User: What surface does this antibody Fv cover on its target, a glutathione S-transferase N-terminal domain-containing protein from Acidobacteriota?

Target: MANIKMYTTTWCGDCRSAKRFLRERGISYEEINIEEQEGAAEYVMSVNGGKRKVPTFEIDGRAFDLSPYDERKLRDELGLL

Starting Fv: VH: QVQLQQSGADLVRPGASVKLSCTASGFTSTSNQFHWVKQRPEQGLEWIGRIYLGNGDTKYAPKFQDKATLTADTSSNTAYLQLSSLTSEDTAVYYCGRSHVINSWGQGTTLTVSS VL: DIVMTQSQKLMSTSVGDRVSITCKASQIVYFMVAWYQQKPGQSPKPLIYLASNRFTGVPDRFTGSGSGTDFTLTINNVQSDDLADYFCLQTLQTPYTFGAGTKLELK

Reply: It covers the helical face around Y43, strand residues K5 and E58, the D60–G61 loop and helical E77. Binder residues carry H: or L: and are numbered sequentially along each chain; target residues have no prefix. Structures and outcomes here are all computed, never measured.

User: How does the first round, H:Y52→R, L:Y30→W and L:M32→I, fare?

Reply: H:Y52 hydrogen-bonds to the V47 backbone, L:Y30 lies against G39 and E42, and L:M32 against E42 and Y43. The set is computed to be favorable and becomes the incumbent. Arginine keeps the bond, isoleucine keeps Y43, tryptophan adds E38, and L:L92 picks up E42. Broader coverage may help, though no substitution is isolated.

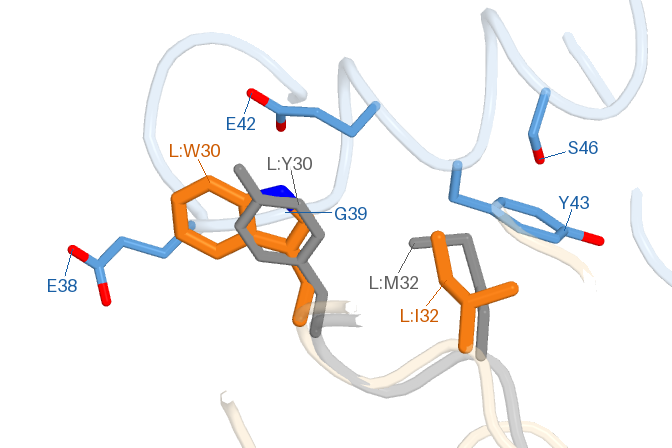
L:Y30→W and L:M32→I near target E38, G39, E42 and Y43, with old side chains gray, new ones orange and target residues blue. Each close-up shows one of several predicted models, with close polar atoms joined by dashes; the text counts only contacts that most of the models share.

User: What about L:I32→N, L:Y49→Q and L:T91→S?

Reply: L:I32 rests on Y43, framework residue L:Y49 spans E58, D60 and G61, and L:T91 grazes S46. The round is predicted to be strongly deleterious. No reliable binding geometry emerges; polar asparagine may suit the Y43 ring poorly.

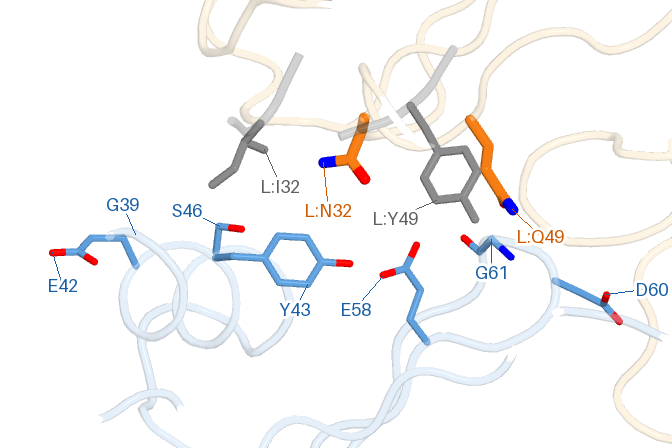
L:Y49→Q and L:I32→N with Y43, E58, D60 and G61.

User: And L:W30→F, L:T94→D and L:Y96→H?

Reply: L:W30 covers E38, G39 and E42, L:T94 has no lasting contact, and L:Y96 brushes S46. These are predicted to be beneficial, and all carry forward. Phenylalanine covers the same residues, while the other two make no stable contact. H:N32 gains R62 and H:H100 loses S46, leaving the improvement unexplained.

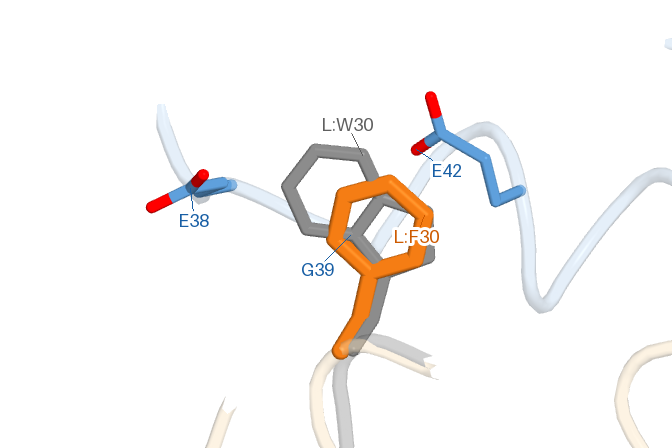
L:W30→F beside E38, G39 and E42.

User: Next, H:F27→Y, L:F30→I and L:R54→L?

Reply: H:F27 sits against R62 and E77, L:F30 covers its three residues, and L:R54 skims D60. The result is computed to be highly unfavorable. Tyrosine bonds to the D76 and E77 backbone but leaves R62, isoleucine retains only E42, and leucine still skims D60. Lost packing probably outweighs the new bonds.

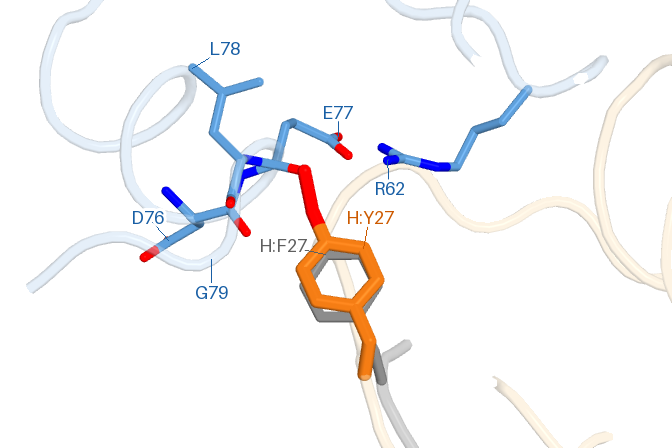
H:F27→Y with R62, D76 and E77.

User: What of H:S99→Y, L:F30→S and L:F31→V?

Reply: H:S99 meets R62, while the phenylalanines together cover E38, G39, A40, E42 and Y43. This is predicted to be severely deleterious. Tyrosine keeps R62, but serine only grazes G39 and valine loses contact. Glycine leaves the helix backbone exposed, which flat rings likely cover better.

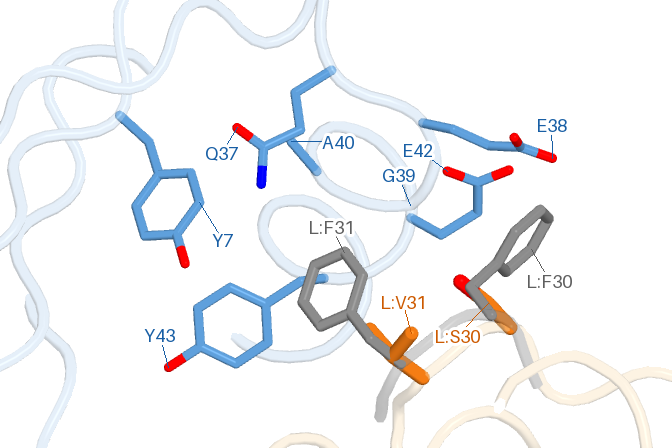
L:F31→V and L:F30→S around G39, A40, E42 and Y43.

User: How about H:F27→W, H:S99→A and L:Y49→N?

Reply: H:F27 touches R62 and E77, H:S99 touches R62, and L:Y49 bonds to E58 while lying across E58, D60 and G61. The trio is computed to be favorable, making a new incumbent. Tryptophan and alanine preserve their contacts; asparagine keeps just the bond. H:R52 loses its V47 bond, but H:H100 gains a backbone-to-backbone bond with G61, perhaps reflecting better seating of CDR-H3.

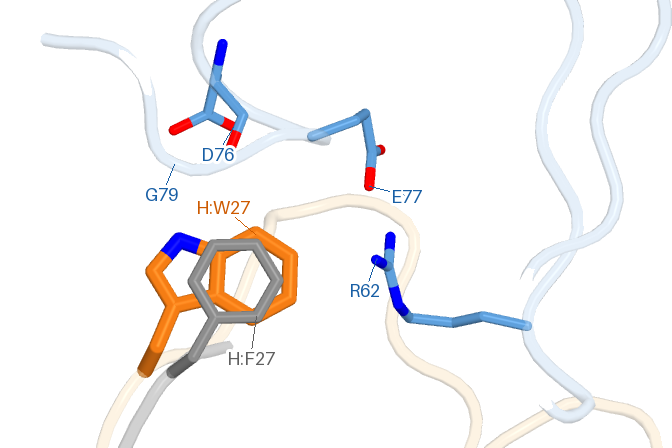
H:F27→W beside R62 and E77.

User: Then H:N32→G, L:N53→T and L:T56→D?

Reply: H:N32 now just brushes R62, L:N53 bonds to K5, and L:T56 bonds to D60 through backbone and side chain. The combination is predicted to be strongly deleterious. The complex has no dependable model, but aspartate beside D60 plausibly brings repulsion.

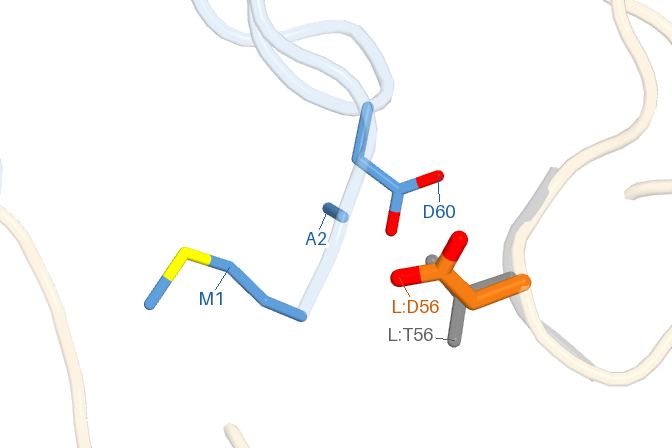
L:T56→D near A2 and D60, overlaid on the earlier design's pose.

User: And H:T30→N, L:I32→S and L:T91→P?

Reply: H:T30 grazes D76, L:I32 rests on Y43, and L:T91 skims S46. These are computed to be very unfavorable. The binder's placement is uncertain; serine may forfeit Y43 packing, and proline could distort CDR-L3.

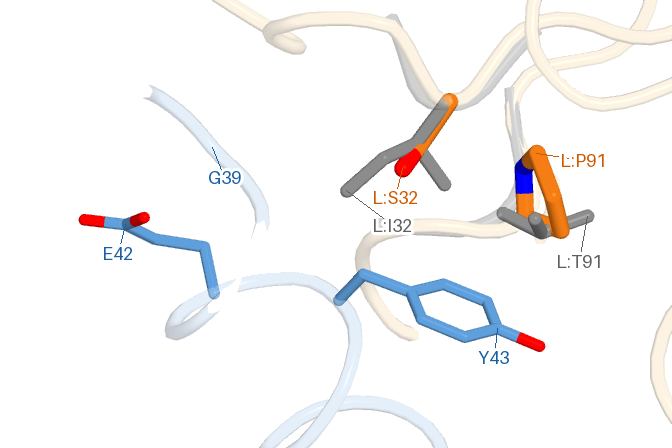
L:I32→S and L:T91→P near E42 and Y43, overlaid on the earlier design's pose.

User: What follows from H:W27→Y, L:F31→L and L:I32→L?

Reply: H:W27 contacts R62 and E77, L:F31 contacts G39, A40 and Y43, and L:I32 shares Y43. The effect is predicted to be severely deleterious. L:L32 keeps Y43, but L:L31 disengages and tyrosine hardly reaches E77, suggesting that ring shape matters.

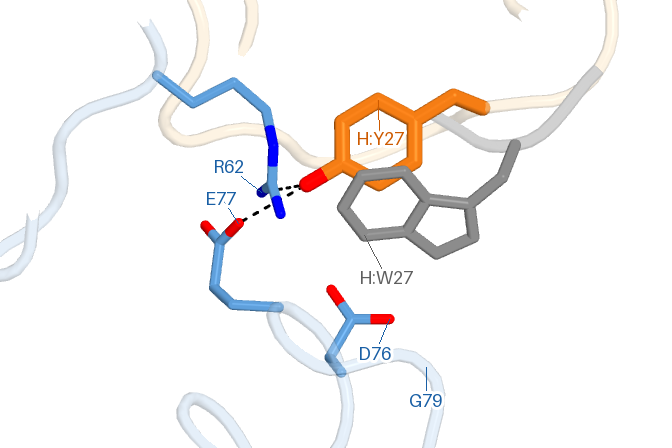
H:W27→Y with R62 and E77.

User: What about H:S31→A, H:A99→G and H:N103→R?

Reply: H:S31 bonds to E77, H:A99 meets R62, and H:N103 bonds to the D60 backbone. The round is computed to be highly unfavorable. Arginine keeps its bond and adds a D60 salt bridge, yet the E77 bond, the R62 contact and H:V101's backbone bond to G61 disappear. Those losses probably dominate.

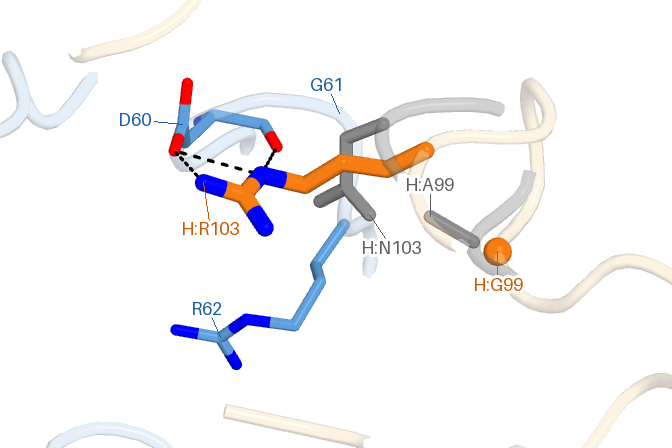
H:N103→R and H:A99→G along D60, G61 and R62.

User: And H:S29→L, L:F30→L and L:T56→A?

Reply: H:S29 bonds to E77, L:F30 covers E38, G39 and E42, and L:T56 grips D60 twice. Together they are predicted to be strongly deleterious. L:L30 loses E38, H:L29 merely leans on D76 and E77, and alanine keeps only the backbone bond. Removing two hydroxyl partners from carboxylates is a likely cost.

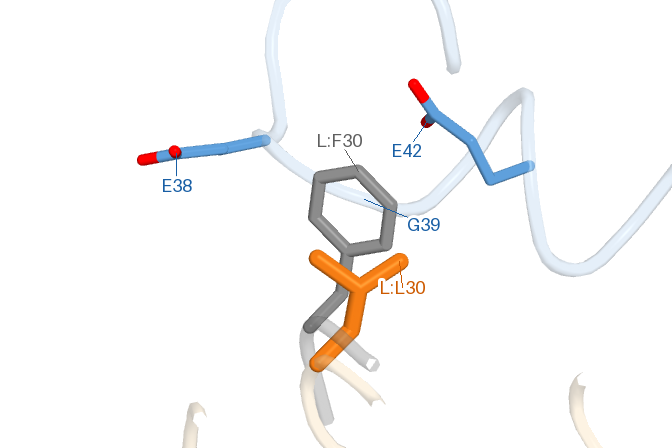
L:F30→L beside E38, G39 and E42.

User: How do H:N103→I, L:L50→I and L:L92→A do?

Reply: H:N103 bonds to D60, L:L50 contacts Y43 and E58, and L:L92 contacts E42. They are computed to be very unfavorable. H:I103 lies on G61 without bonding, L:I50 trades E58 for K5, and alanine leaves E42. Both CDR-H3 backbone bonds to G61 vanish, suggesting that the loop shifts.

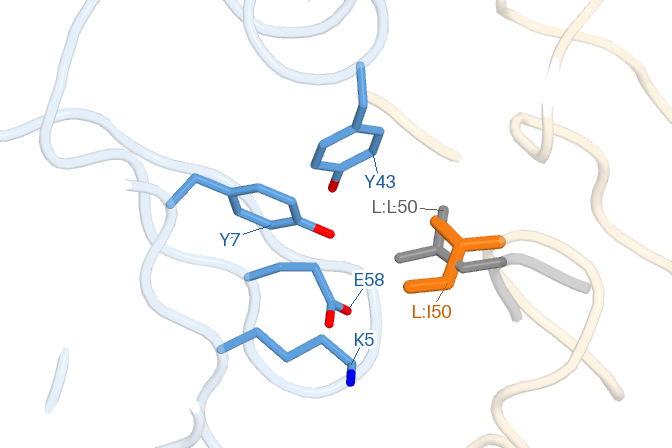
L:L50→I among K5, Y43 and E58.

User: Next, H:R52→K, L:I32→A and L:N53→L?

Reply: H:R52 brushes V47, L:I32 rests on Y43, and L:N53 bonds to K5. This set is predicted to be deleterious. Lysine still brushes V47, alanine falls short of Y43, and leucine touches K5 without bonding. Either loss could contribute.

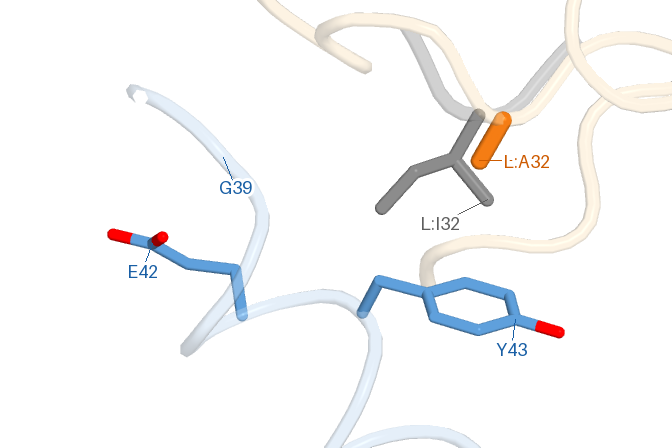
L:I32→A near E42 and Y43.

User: What of H:N103→K, L:F30→Y and L:F31→H?

Reply: H:N103 bonds to the D60 backbone, and the phenylalanines span E38 to Y43. The outcome is computed to be unfavorable. Lysine swaps that bond for a salt bridge, tyrosine loses E38, and histidine retains only G39. More polar rings seem to fit less well.

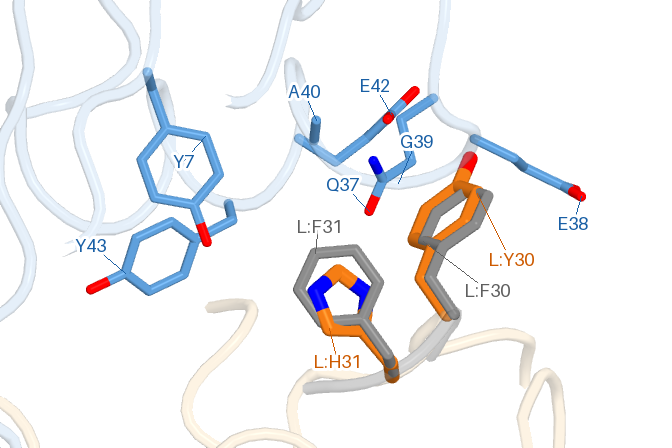
L:F31→H and L:F30→Y around E38, G39, A40 and Y43.

User: And H:A99→S, H:N103→T and L:F55→G?

Reply: H:A99 meets R62, while H:N103 and L:F55 both engage D60. These are predicted to be severely deleterious. Serine keeps R62, but threonine only skims the loop and glycine loses contact. Both G61 backbone bonds and the L:N49 bond to E58 go too, so the hold on this loop probably loosens.

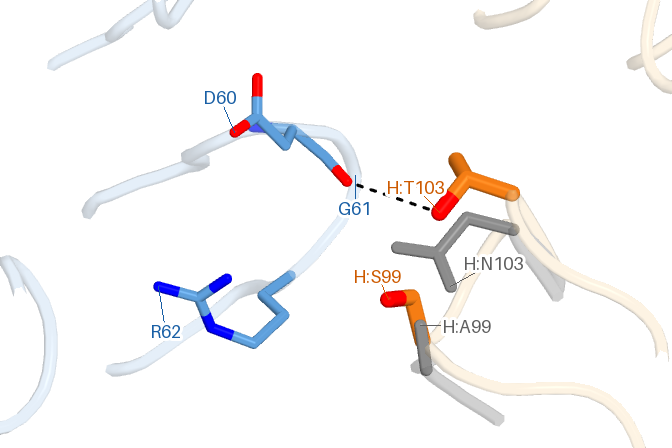
H:A99→S and H:N103→T along D60, G61 and R62.

User: How about H:R52→I, H:N103→T and L:F31→Y?

Reply: H:R52 grazes V47, H:N103 bonds to D60, and L:F31 covers G39, A40 and Y43. The round is computed to be unfavorable. Isoleucine disengages, threonine lies on G61, and tyrosine keeps only G39. H:H100 gains a bond to the S46 backbone, apparently too little to offset losing both G61 bonds.

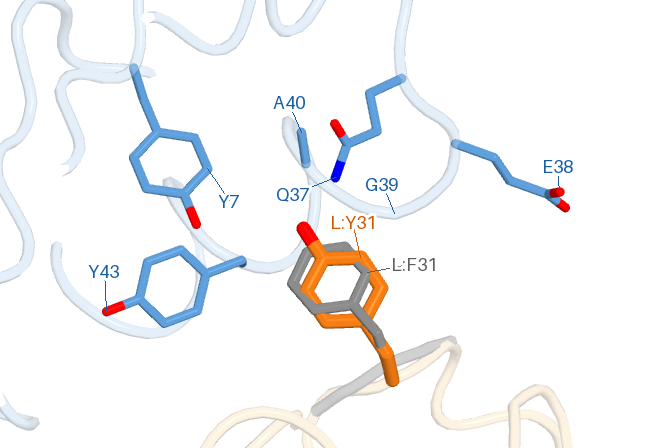
L:F31→Y near G39, A40 and Y43.

User: Which design comes out best, and what does this target want?

Reply: The round-six incumbent is best, predicted to be far better than the start, with a confidently modelled interface. It carries H:F27→W, H:S99→A, H:Y52→R, L:Y30→F, L:M32→I, L:Y49→N, L:T94→D and L:Y96→H.

Its sequence: VH: QVQLQQSGADLVRPGASVKLSCTASGWTSTSNQFHWVKQRPEQGLEWIGRIRLGNGDTKYAPKFQDKATLTADTSSNTAYLQLSSLTSEDTAVYYCGRAHVINSWGQGTTLTVSS VL: DIVMTQSQKLMSTSVGDRVSITCKASQIVFFIVAWYQQKPGQSPKPLINLASNRFTGVPDRFTGSGSGTDFTLTINNVQSDDLADYFCLQTLQDPHTFGAGTKLELK

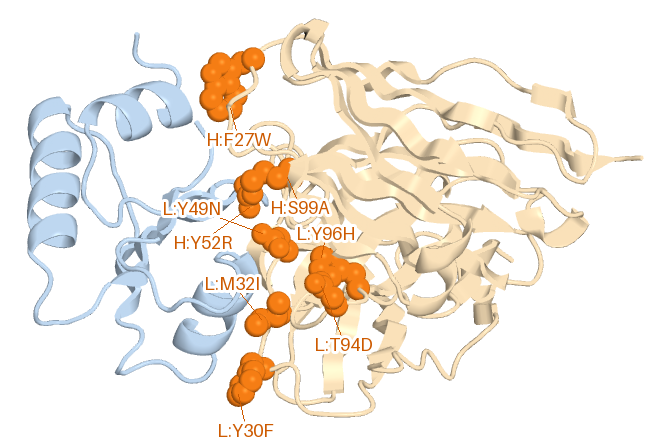
The final complex, target pale blue and binder pale orange, with side chains that differ from the start as orange spheres.

Substitutions come in groups, so individual preferences are inferences. The predictions favor phenylalanines at L:30 and L:31 over the E38–Y43 surface, L:I32 and L:L50 against Y43, and H:W27 with a small H:A99 against R62. Around that packing they favor neutral hydrogen-bonding side chains: H:S29 and H:S31 for E77, L:N49 for E58, L:N53 for K5, and L:T56 and H:N103 for D60, with the CDR-H3 backbone paired to G61. They disfavor small or polar residues at L:32, replacing L:F31, tyrosine at H:27, an acid facing D60, and giving up H:N103, even for a salt bridge.